Engineer: The surface our binder covers is a largely helical face of a hemerythrin-like domain-containing protein from Planctomycetia, where nonpolar side chains lie among charged ones.

The target sequence is: MPSKQVKDILEHIRSVHHQLNQVVCTLGAQEPDPRLQLLLRYLGRHEENFSKALKRYEKDAVGKGVLETWLQFSSDEIIDEAFQEVDLHMGMPPEEIIRNVLLLDTKLVKLYRDLAVSAPVPRVQELFVDLIQMEEGKEHQYARILQEWESG

The starting minibinder, 89 residues long, is: MTIEQLQARFEELKGILSPEAARLTRKALEWADKADRDRENKAYLRAAVRYTFGAAKAAFKPAQEDEPEDDYNLFDFFLALLRFLESLA

Predicted structure:
Amino acid sequence: MPSKQVKDILEHIRSVHHQLNQVVCTLGAQEPDPRLQLLLRYLGRHEENFSKALKRYEKDAVGKGVLETWLQFSSDEIIDEAFQEVDLHMGMPPEEIIRNVLLLDTKLVKLYRDLAVSAPVPRVQELFVDLIQMEEGKEHQYARILQEWESG
Amino acid sequence: MTIEQLQARFEELKGILSPEAARLTRKALEWADKADRDRENKAYLRAAVRYTFGAAKAAFKPAQEDEPEDDYNLFDFFLALLRFLESLA
């Protein structure tokens, strides 16, 4: 089982969130439907805020041994497969956009739980628990938006 | 929601909007009110839509941290405003 340092796992997770923000921004720039444009702006803001929060955690962890910690966990395929399942393209119905973003977030929360369970020291476990809490807040907001979108 | 309800909701929310987003939202509501009163003049509706886009763009700039409930409340408000404008089309 390949080993990865915490910093490499976090960089991969940050890259996925950045790529999702880029996809959403690209679709938003092309989208003529006002309501879908609003949704894409909201999603982009939340993905960028998560990237910023993660980057801040990385800065605060410098010199404390957390980022250098080795994990016996194969995360790369899980992360890549989760992002590959996000299929966002022009002409996609709004409900489908929300569901695909929710699917990514759900898979990432599951990954963060597995990483927290696998963490060898409390400080690394706390990092992934914090990521879970941040992502669950996003999932809650996305679920509310989907319900509001479908009710209207 | 009526235009009066949207105006009242804006007053509740303007404290969590940047000065730019609040200014643009106020203009969006002014043009929406005009569009509601004169539905044959499509220029009012188009202006309301343009200002709504500008307001949402300003409100959801990624440059600041936000409270998740504030983001939801702003999203819900702009969605209600867009639905109001769609009802005038």
């Amino acid at each position: 089982m390949p080993s990865k340092q915490v910093k490499d796992i976090l960089e991969h997770i940050r890259s996925v969130h950045h790529q999702l923000n880029q996809v959403v921004c690209t679709l938003g720039a092309q989208e003529p439907d006002p309501r879908l444009q609003l949704l894409l702006r909201y999603l982009g803001r939340h993905e960028e805020n998560f990237s910023k929060a993660l980057k801040r955690y990385e800065k605060d962890a410098v010199g404390k041994g957390v980022l250098e910690t080795w994990l016996q966990f194969s995360s790369d395929e899980i992360i890549d497969e989760a992002f590959q399942e996000v299929d966002l393209h022009m002409g996609m119905p709004p409900e489908e956009i929300i569901r695909n973003v929710l699917l990514l977030d759900t898979k990432l929360v599951k990954l963060y739980r597995d990483l927290a369970v696998s963490a060898p020291v409390p400080r690394v476990q706390e990092l992934f628990v914090d990521l879970i809490q941040m992502e669950e807040g996003k999932e809650h907001q996305y679920a509310r938006i989907l319900q509001e979108w479908e009710s209207g | 929601m009526t235009i009066e309800q949207l105006q009242a909701r804006f007053e509740e929310l303007k404290g969590i909007l940047s000065p730019e987003a609040a200014r643009l939202t106020r203009k969006a509501l002014e043009w929406a009110d005009k569009a509601d009163r004169d539905r044959e003049n499509k220029a009012y509706l188009r202006a309301a839509v343009r200002y709504t886009f500008g307001a949402a763009k300003a409100a959801f700039k990624p440059a600041q941290e936000d409270e998740p409930e504030d983001d939801y409340n702003l999203f819900d408000f702009f969605l209600a405003l867009l639905r109001f404008l769609e009802s005038l089309a």

Analyst: The structures and binding outcomes are all predictions, with no affinity measurements behind them. Each mutant is compared with the reference, meaning the best design so far.

Engineer: In the binder's loop, D66 hydrogen-bonds to target N49. Is the interaction likely to be reinforced by D66G?

Analyst: Yes, it is predicted to be reinforced, and this mutant becomes the reference. G66 only grazes target R45 and N49, and binder D71 stops packing against R45. The contacts don't explain the gain, though glycine may let the loop adopt a less strained shape.

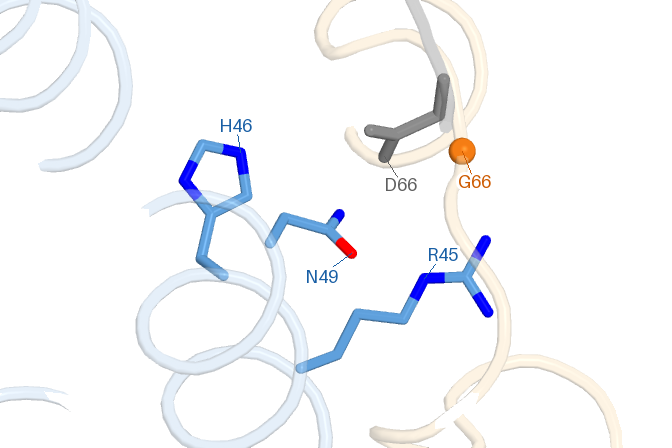
D66G near target R45, H46 and N49, with the old side chain gray, the new one orange and target residues blue. The close-ups each come from a single predicted structure, whose polar contacts are dashed; the text follows the consensus of the predictions, so the two can differ.

Engineer: L79, in binder helix 4, rests against target R35 and W149. Can you tell me whether L79K improves or worsens binding?

Analyst: It worsens predicted binding, so leucine stays. K79 makes only glancing contact with target L38 and E148. A charged, flexible lysine probably covers the tryptophan ring and the arginine's hydrocarbon stem less well.

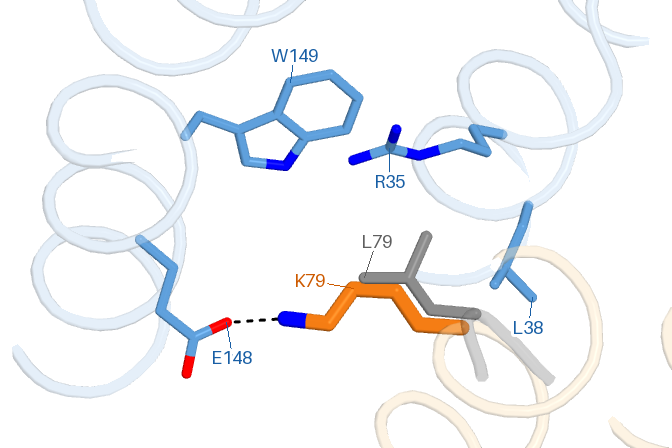
L79K with target R35, L38, E148 and W149.

Engineer: Binder loop residue P62 touches target E48, and its backbone hydrogen-bonds to target K52. Does P62I confer improved recognition?

Analyst: No, predicted recognition is about the same, and the reference stands. Isoleucine keeps both contacts and also reaches target C25, G44 and R45, while binder D71 regains its packing against R45. The extra contact may be offset by losing proline's rigidity.

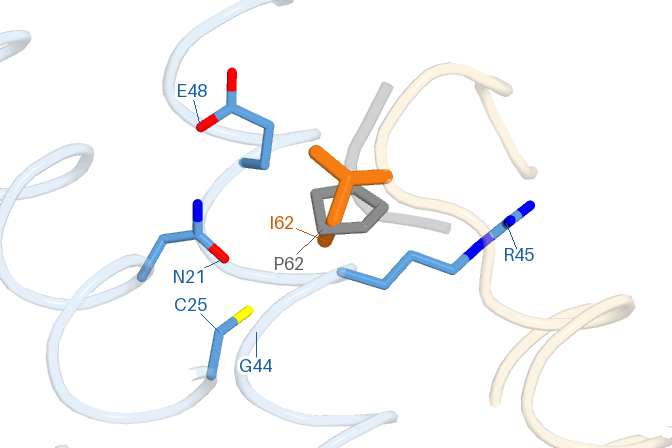
P62I with target N21, C25, G44, R45 and E48.

Engineer: D76 in binder helix 4 lies against target E148, another negative charge. Is D76H likely to reinforce the interaction?

Analyst: No, the prediction leaves it much as it is, so aspartate is retained. H76 still meets E148, and binder Y72 now does too. Simply removing the like charge appears insufficient.

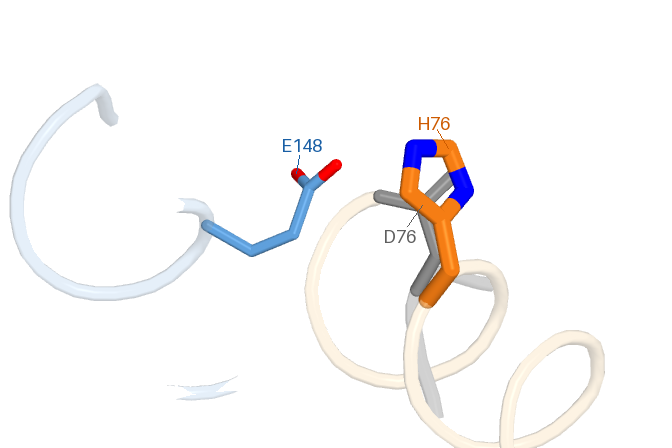
D76H beside target E148.

Engineer: Binder E65, in the loop, forms a salt bridge with target R56. Binder E86, in helix 4, lies against target R35 and pairs with its charge, though it is also near target D33. Do E65V and E86N together improve or worsen binding?

Analyst: They worsen computed binding, and neither is kept. V65 only brushes the target, N86 has no lasting contact, and binder F75 loses target W149. Giving up two salt bridges is a plausible cause, but the cost can't be divided between the substitutions.

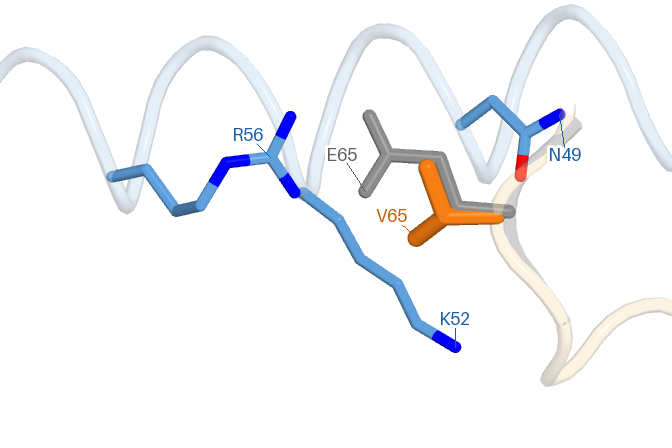
E65V with target N49, K52 and R56.

Engineer: F53, in binder helix 3, leans on target P34 and Q37. Does F53Q improve recognition of the target?

Analyst: Yes, predicted recognition improves greatly, and F53Q joins D66G in the reference. Q53 stays against P34 and hydrogen-bonds to Q37, while binder V49 gains contact with P34. The slimmer amide probably suits this spot because it gives the target glutamine a polar partner, which a phenyl ring lacks the groups to do.

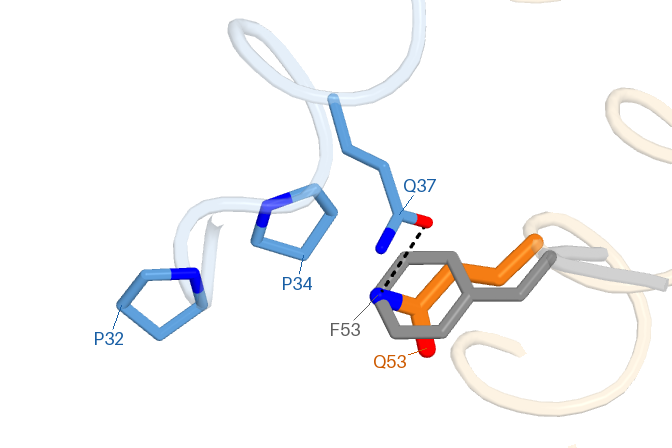
F53Q with target P32, P34 and Q37.

Engineer: L82 in binder helix 4 nestles among target P34, R35 and L38. Is the interaction likely to be reinforced by L82P?

Analyst: No, it is predicted to be severely undermined, and the reference is unchanged. The mutant can't be placed on the target with any confidence. Proline removes leucine's nonpolar reach and lacks the backbone hydrogen a helix needs, so both packing and helix shape may suffer.

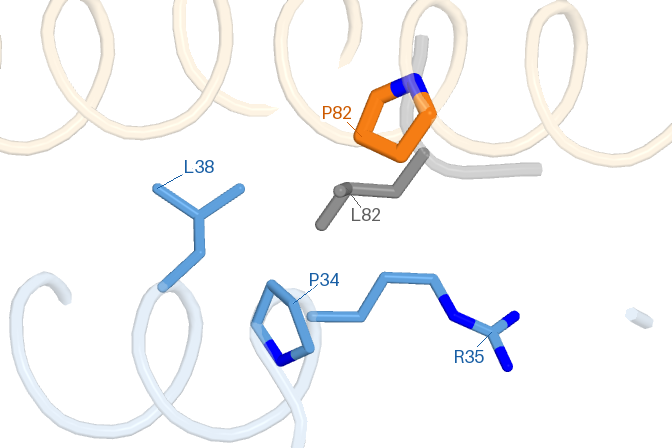
L82P with target P34, R35 and L38.

Engineer: Next along the binder, R83 hydrogen-bonds to the backbone of target E148 and W149 and touches G152, but sits near the target's positive R35. Does R83H improve or worsen binding?

Analyst: Neither; it looks neutral in the prediction, so arginine stays. H83 contacts target R35 and G152 and hydrogen-bonds to R35. That bond and reduced repulsion may balance the lost bonds to the backbone.

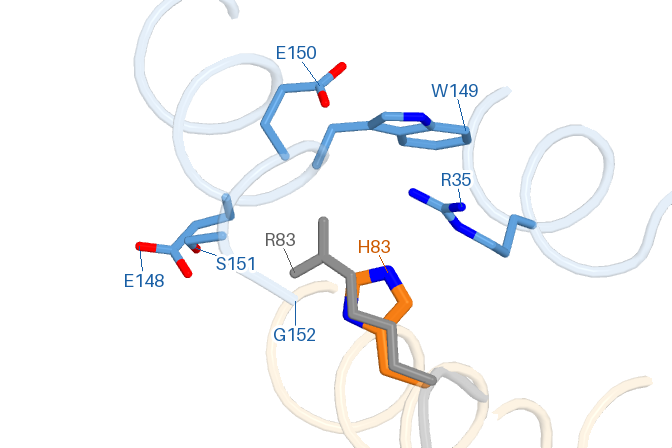
R83H with target R35 and E148 through G152.

Engineer: The backbone of binder loop residue A63 hydrogen-bonds to target K52, and binder L82 contacts target P34, R35 and L38. Does combining A63L with L82Q confer improved recognition?

Analyst: No, modelled recognition worsens sharply, and the pair is dropped. L63 trades its bond for contact with target H18 and E48. Q82 holds only P34, hydrogen-bonding to its backbone. The loop gains contacts with target N49, but binder V49 loses P34 and binder Q53 loses its bond to target Q37. A polar residue in leucine's nonpolar seat may be the trouble, though neither substitution is isolated.

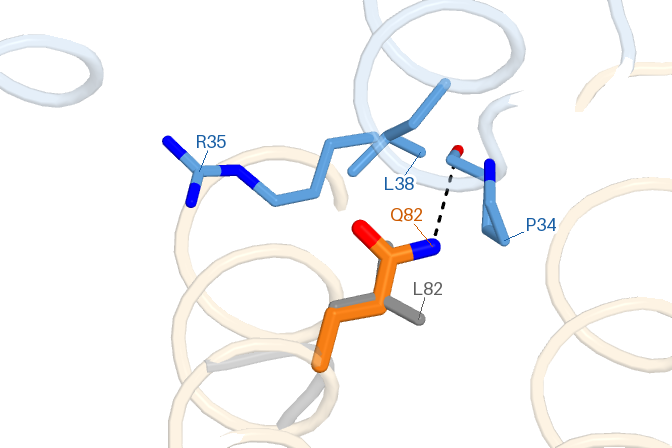
L82Q with target P34, R35 and L38.

Engineer: F60 in binder helix 3 covers target L38, R41, Y42 and R45. F75 in binder helix 4 covers target L38, L39, Y42, I145 and W149. Are F60V and F75L together likely to reinforce the interaction?

Analyst: No, they are expected to undermine it badly, so both phenylalanines stay. No reliable bound arrangement emerges. The replacements are still nonpolar, which suggests that this patch also needs bulk or aromatic shape, although I can't say which ring matters more.

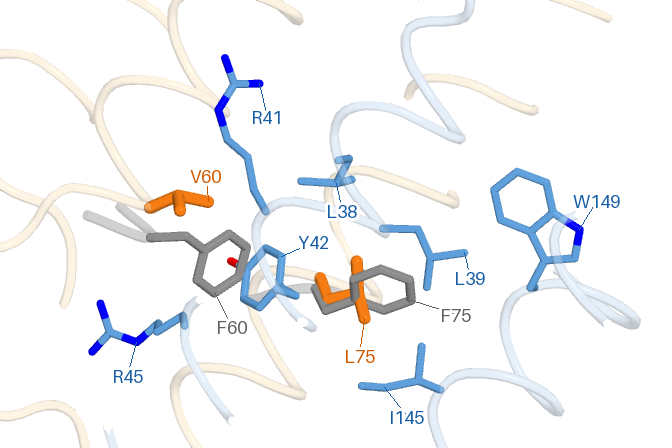
F60V and F75L with target L38, L39, R41, Y42, R45, I145 and W149.

Engineer: V49 in binder helix 3 touches just target P34. Can you tell me whether V49A helps or hurts binding?

Analyst: It hurts predicted binding, and valine is retained. A49 has no consistent contact, and binder Q53 also slips off P34. Binder E65 loses its salt bridge to target R56, while packing against target R35 shifts from binder E86 to R83. Alanine seems too short to steady this edge of the interface.

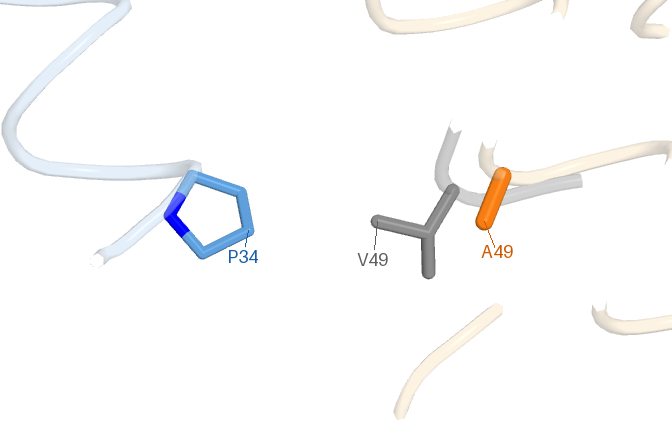
V49A beside target P34.

Engineer: Back to binder R83, which bonds to the backbone of target E148 and W149 and meets G152. Does R83P confer improved recognition?

Analyst: No, predicted recognition is far worse, and the reference holds. P83 has no stable target contact. Binder D71 and L79 pick up target H46 and L38, respectively, but binder V49 and Q53 lose their hold around target P34 and Q37. Since histidine is tolerated here, distortion of helix 4 is a likelier cause than the loss of arginine itself.

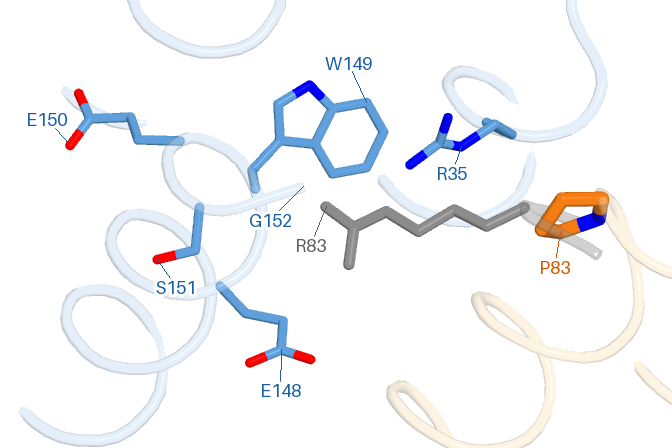
R83P with target R35 and E148 through G152.

Engineer: Binder A63 reaches target K52 through a backbone hydrogen bond. Is the interaction likely to be reinforced by A63Q?

Analyst: No, it is predicted to stay about as it is, so alanine remains. Q63 makes the same bond, which needs no particular side chain. That tolerance hints that L82Q is the costlier half of the earlier pair, though leucine at 63 could behave differently from glutamine.

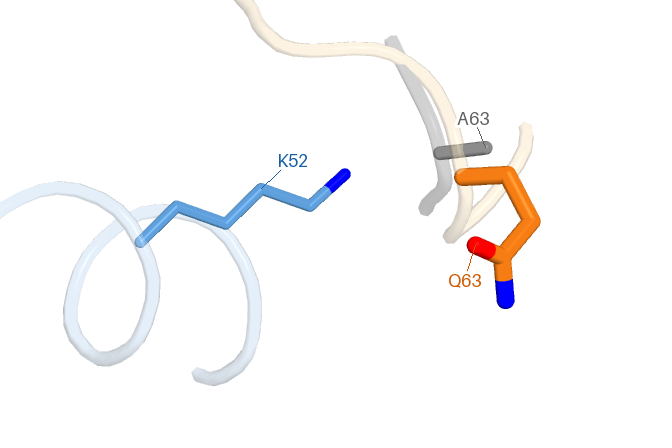
A63Q beside target K52.

Engineer: Binder loop residue K61 only skims target R45, and binder D76 still faces the like charge of target E148. Do K61D and D76R together improve or worsen binding?

Analyst: They improve predicted binding, and both enter the reference. D61 still hardly meets R45, whereas R76 lies against E148 and forms a salt bridge. Turning repulsion into attraction could explain why this helps when D76H doesn't. However, D61 may also suit the nearby positive charge, so the credit belongs to the pair.

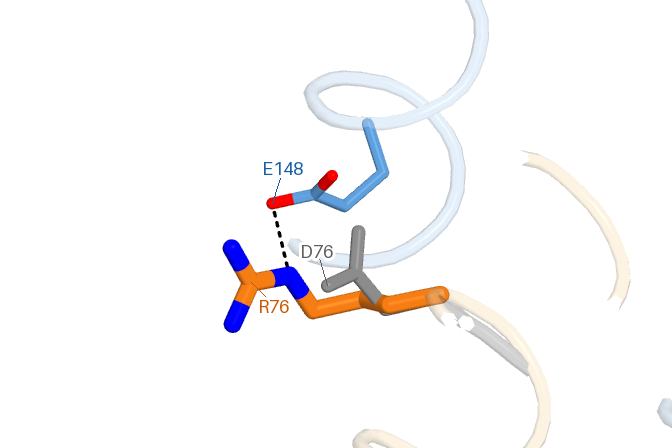
D76R beside target E148.

Engineer: In binder helix 3, K57 rests on target R41, and F60 spans target L38, R41, Y42 and R45. Does K57M with F60D improve recognition?

Analyst: No, computed recognition worsens, and neither is carried forward. M57 scarcely reaches R41. D60 touches R41 and forms a salt bridge with R45, but gives up L38 and Y42. Binder A59 and A63 lose their backbone bonds to the target, and binder P62 loses target E48. The new charge pair apparently can't repay those losses, though either substitution may contribute.

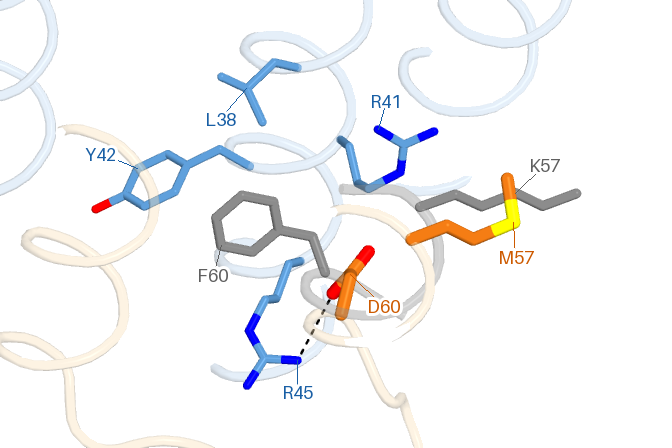
K57M and F60D with target L38, R41, Y42 and R45.

Engineer: Y72 in binder helix 4 lies across target R144, I145 and E148, and hydrogen-bonds to E148. Is Y72F likely to reinforce the interaction?

Analyst: No, the modelled interaction is essentially unchanged, and tyrosine stays. F72 loses the hydrogen bond but touches the same residues, suggesting that the hydroxyl adds little.

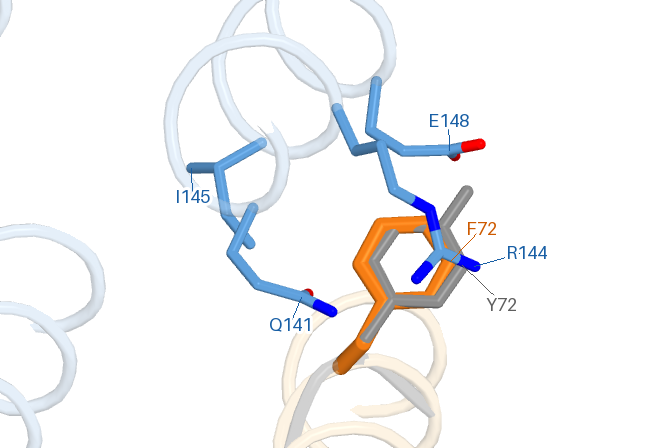
Y72F with target Q141, R144, I145 and E148.

Engineer: Which design comes out best overall?

Analyst: The one carrying F53Q, K61D, D66G and D76R. It has a confidently modelled interface and is predicted to bind far better than the start.

Its sequence is: MTIEQLQARFEELKGILSPEAARLTRKALEWADKADRDRENKAYLRAAVRYTQGAAKAAFDPAQEGEPEDDYNLFRFFLALLRFLESLA

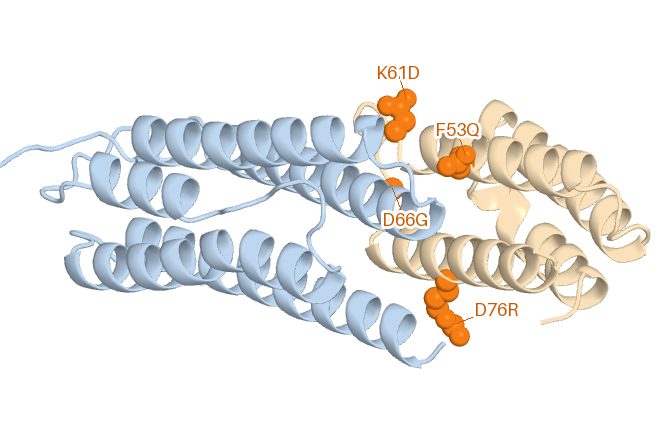
The whole final complex, with the target pale blue, the binder pale orange and side chains that differ from the start as orange spheres.

Engineer: What does this target want from a binder?

Analyst: The predictions favor a nonpolar center, with binder F60, F75, F78, L79 and L82 covering the patch around target L38, Y42 and W149. Beside it, they favor valine over alanine at binder position 49, against target P34, and glutamine at 53 to hydrogen-bond with target Q37.

Around that center they favor complementary charges, with binder E65, R76 and E86 facing target R56, E148 and R35, respectively, although that evidence comes from paired substitutions. Binder E69 and D71 also pair with target R144 and R45, but no mutant tests them. In the binder's loop, glycine is preferred to aspartate at 66, while binder positions 62, 63, 72 and 83 each tolerate a replacement without gain.

The predictions argue against proline at 82 or 83 in helix 4, shrinking F60 and F75 together, and putting polar or charged side chains into the nonpolar center, even when they offer a new hydrogen bond or salt bridge.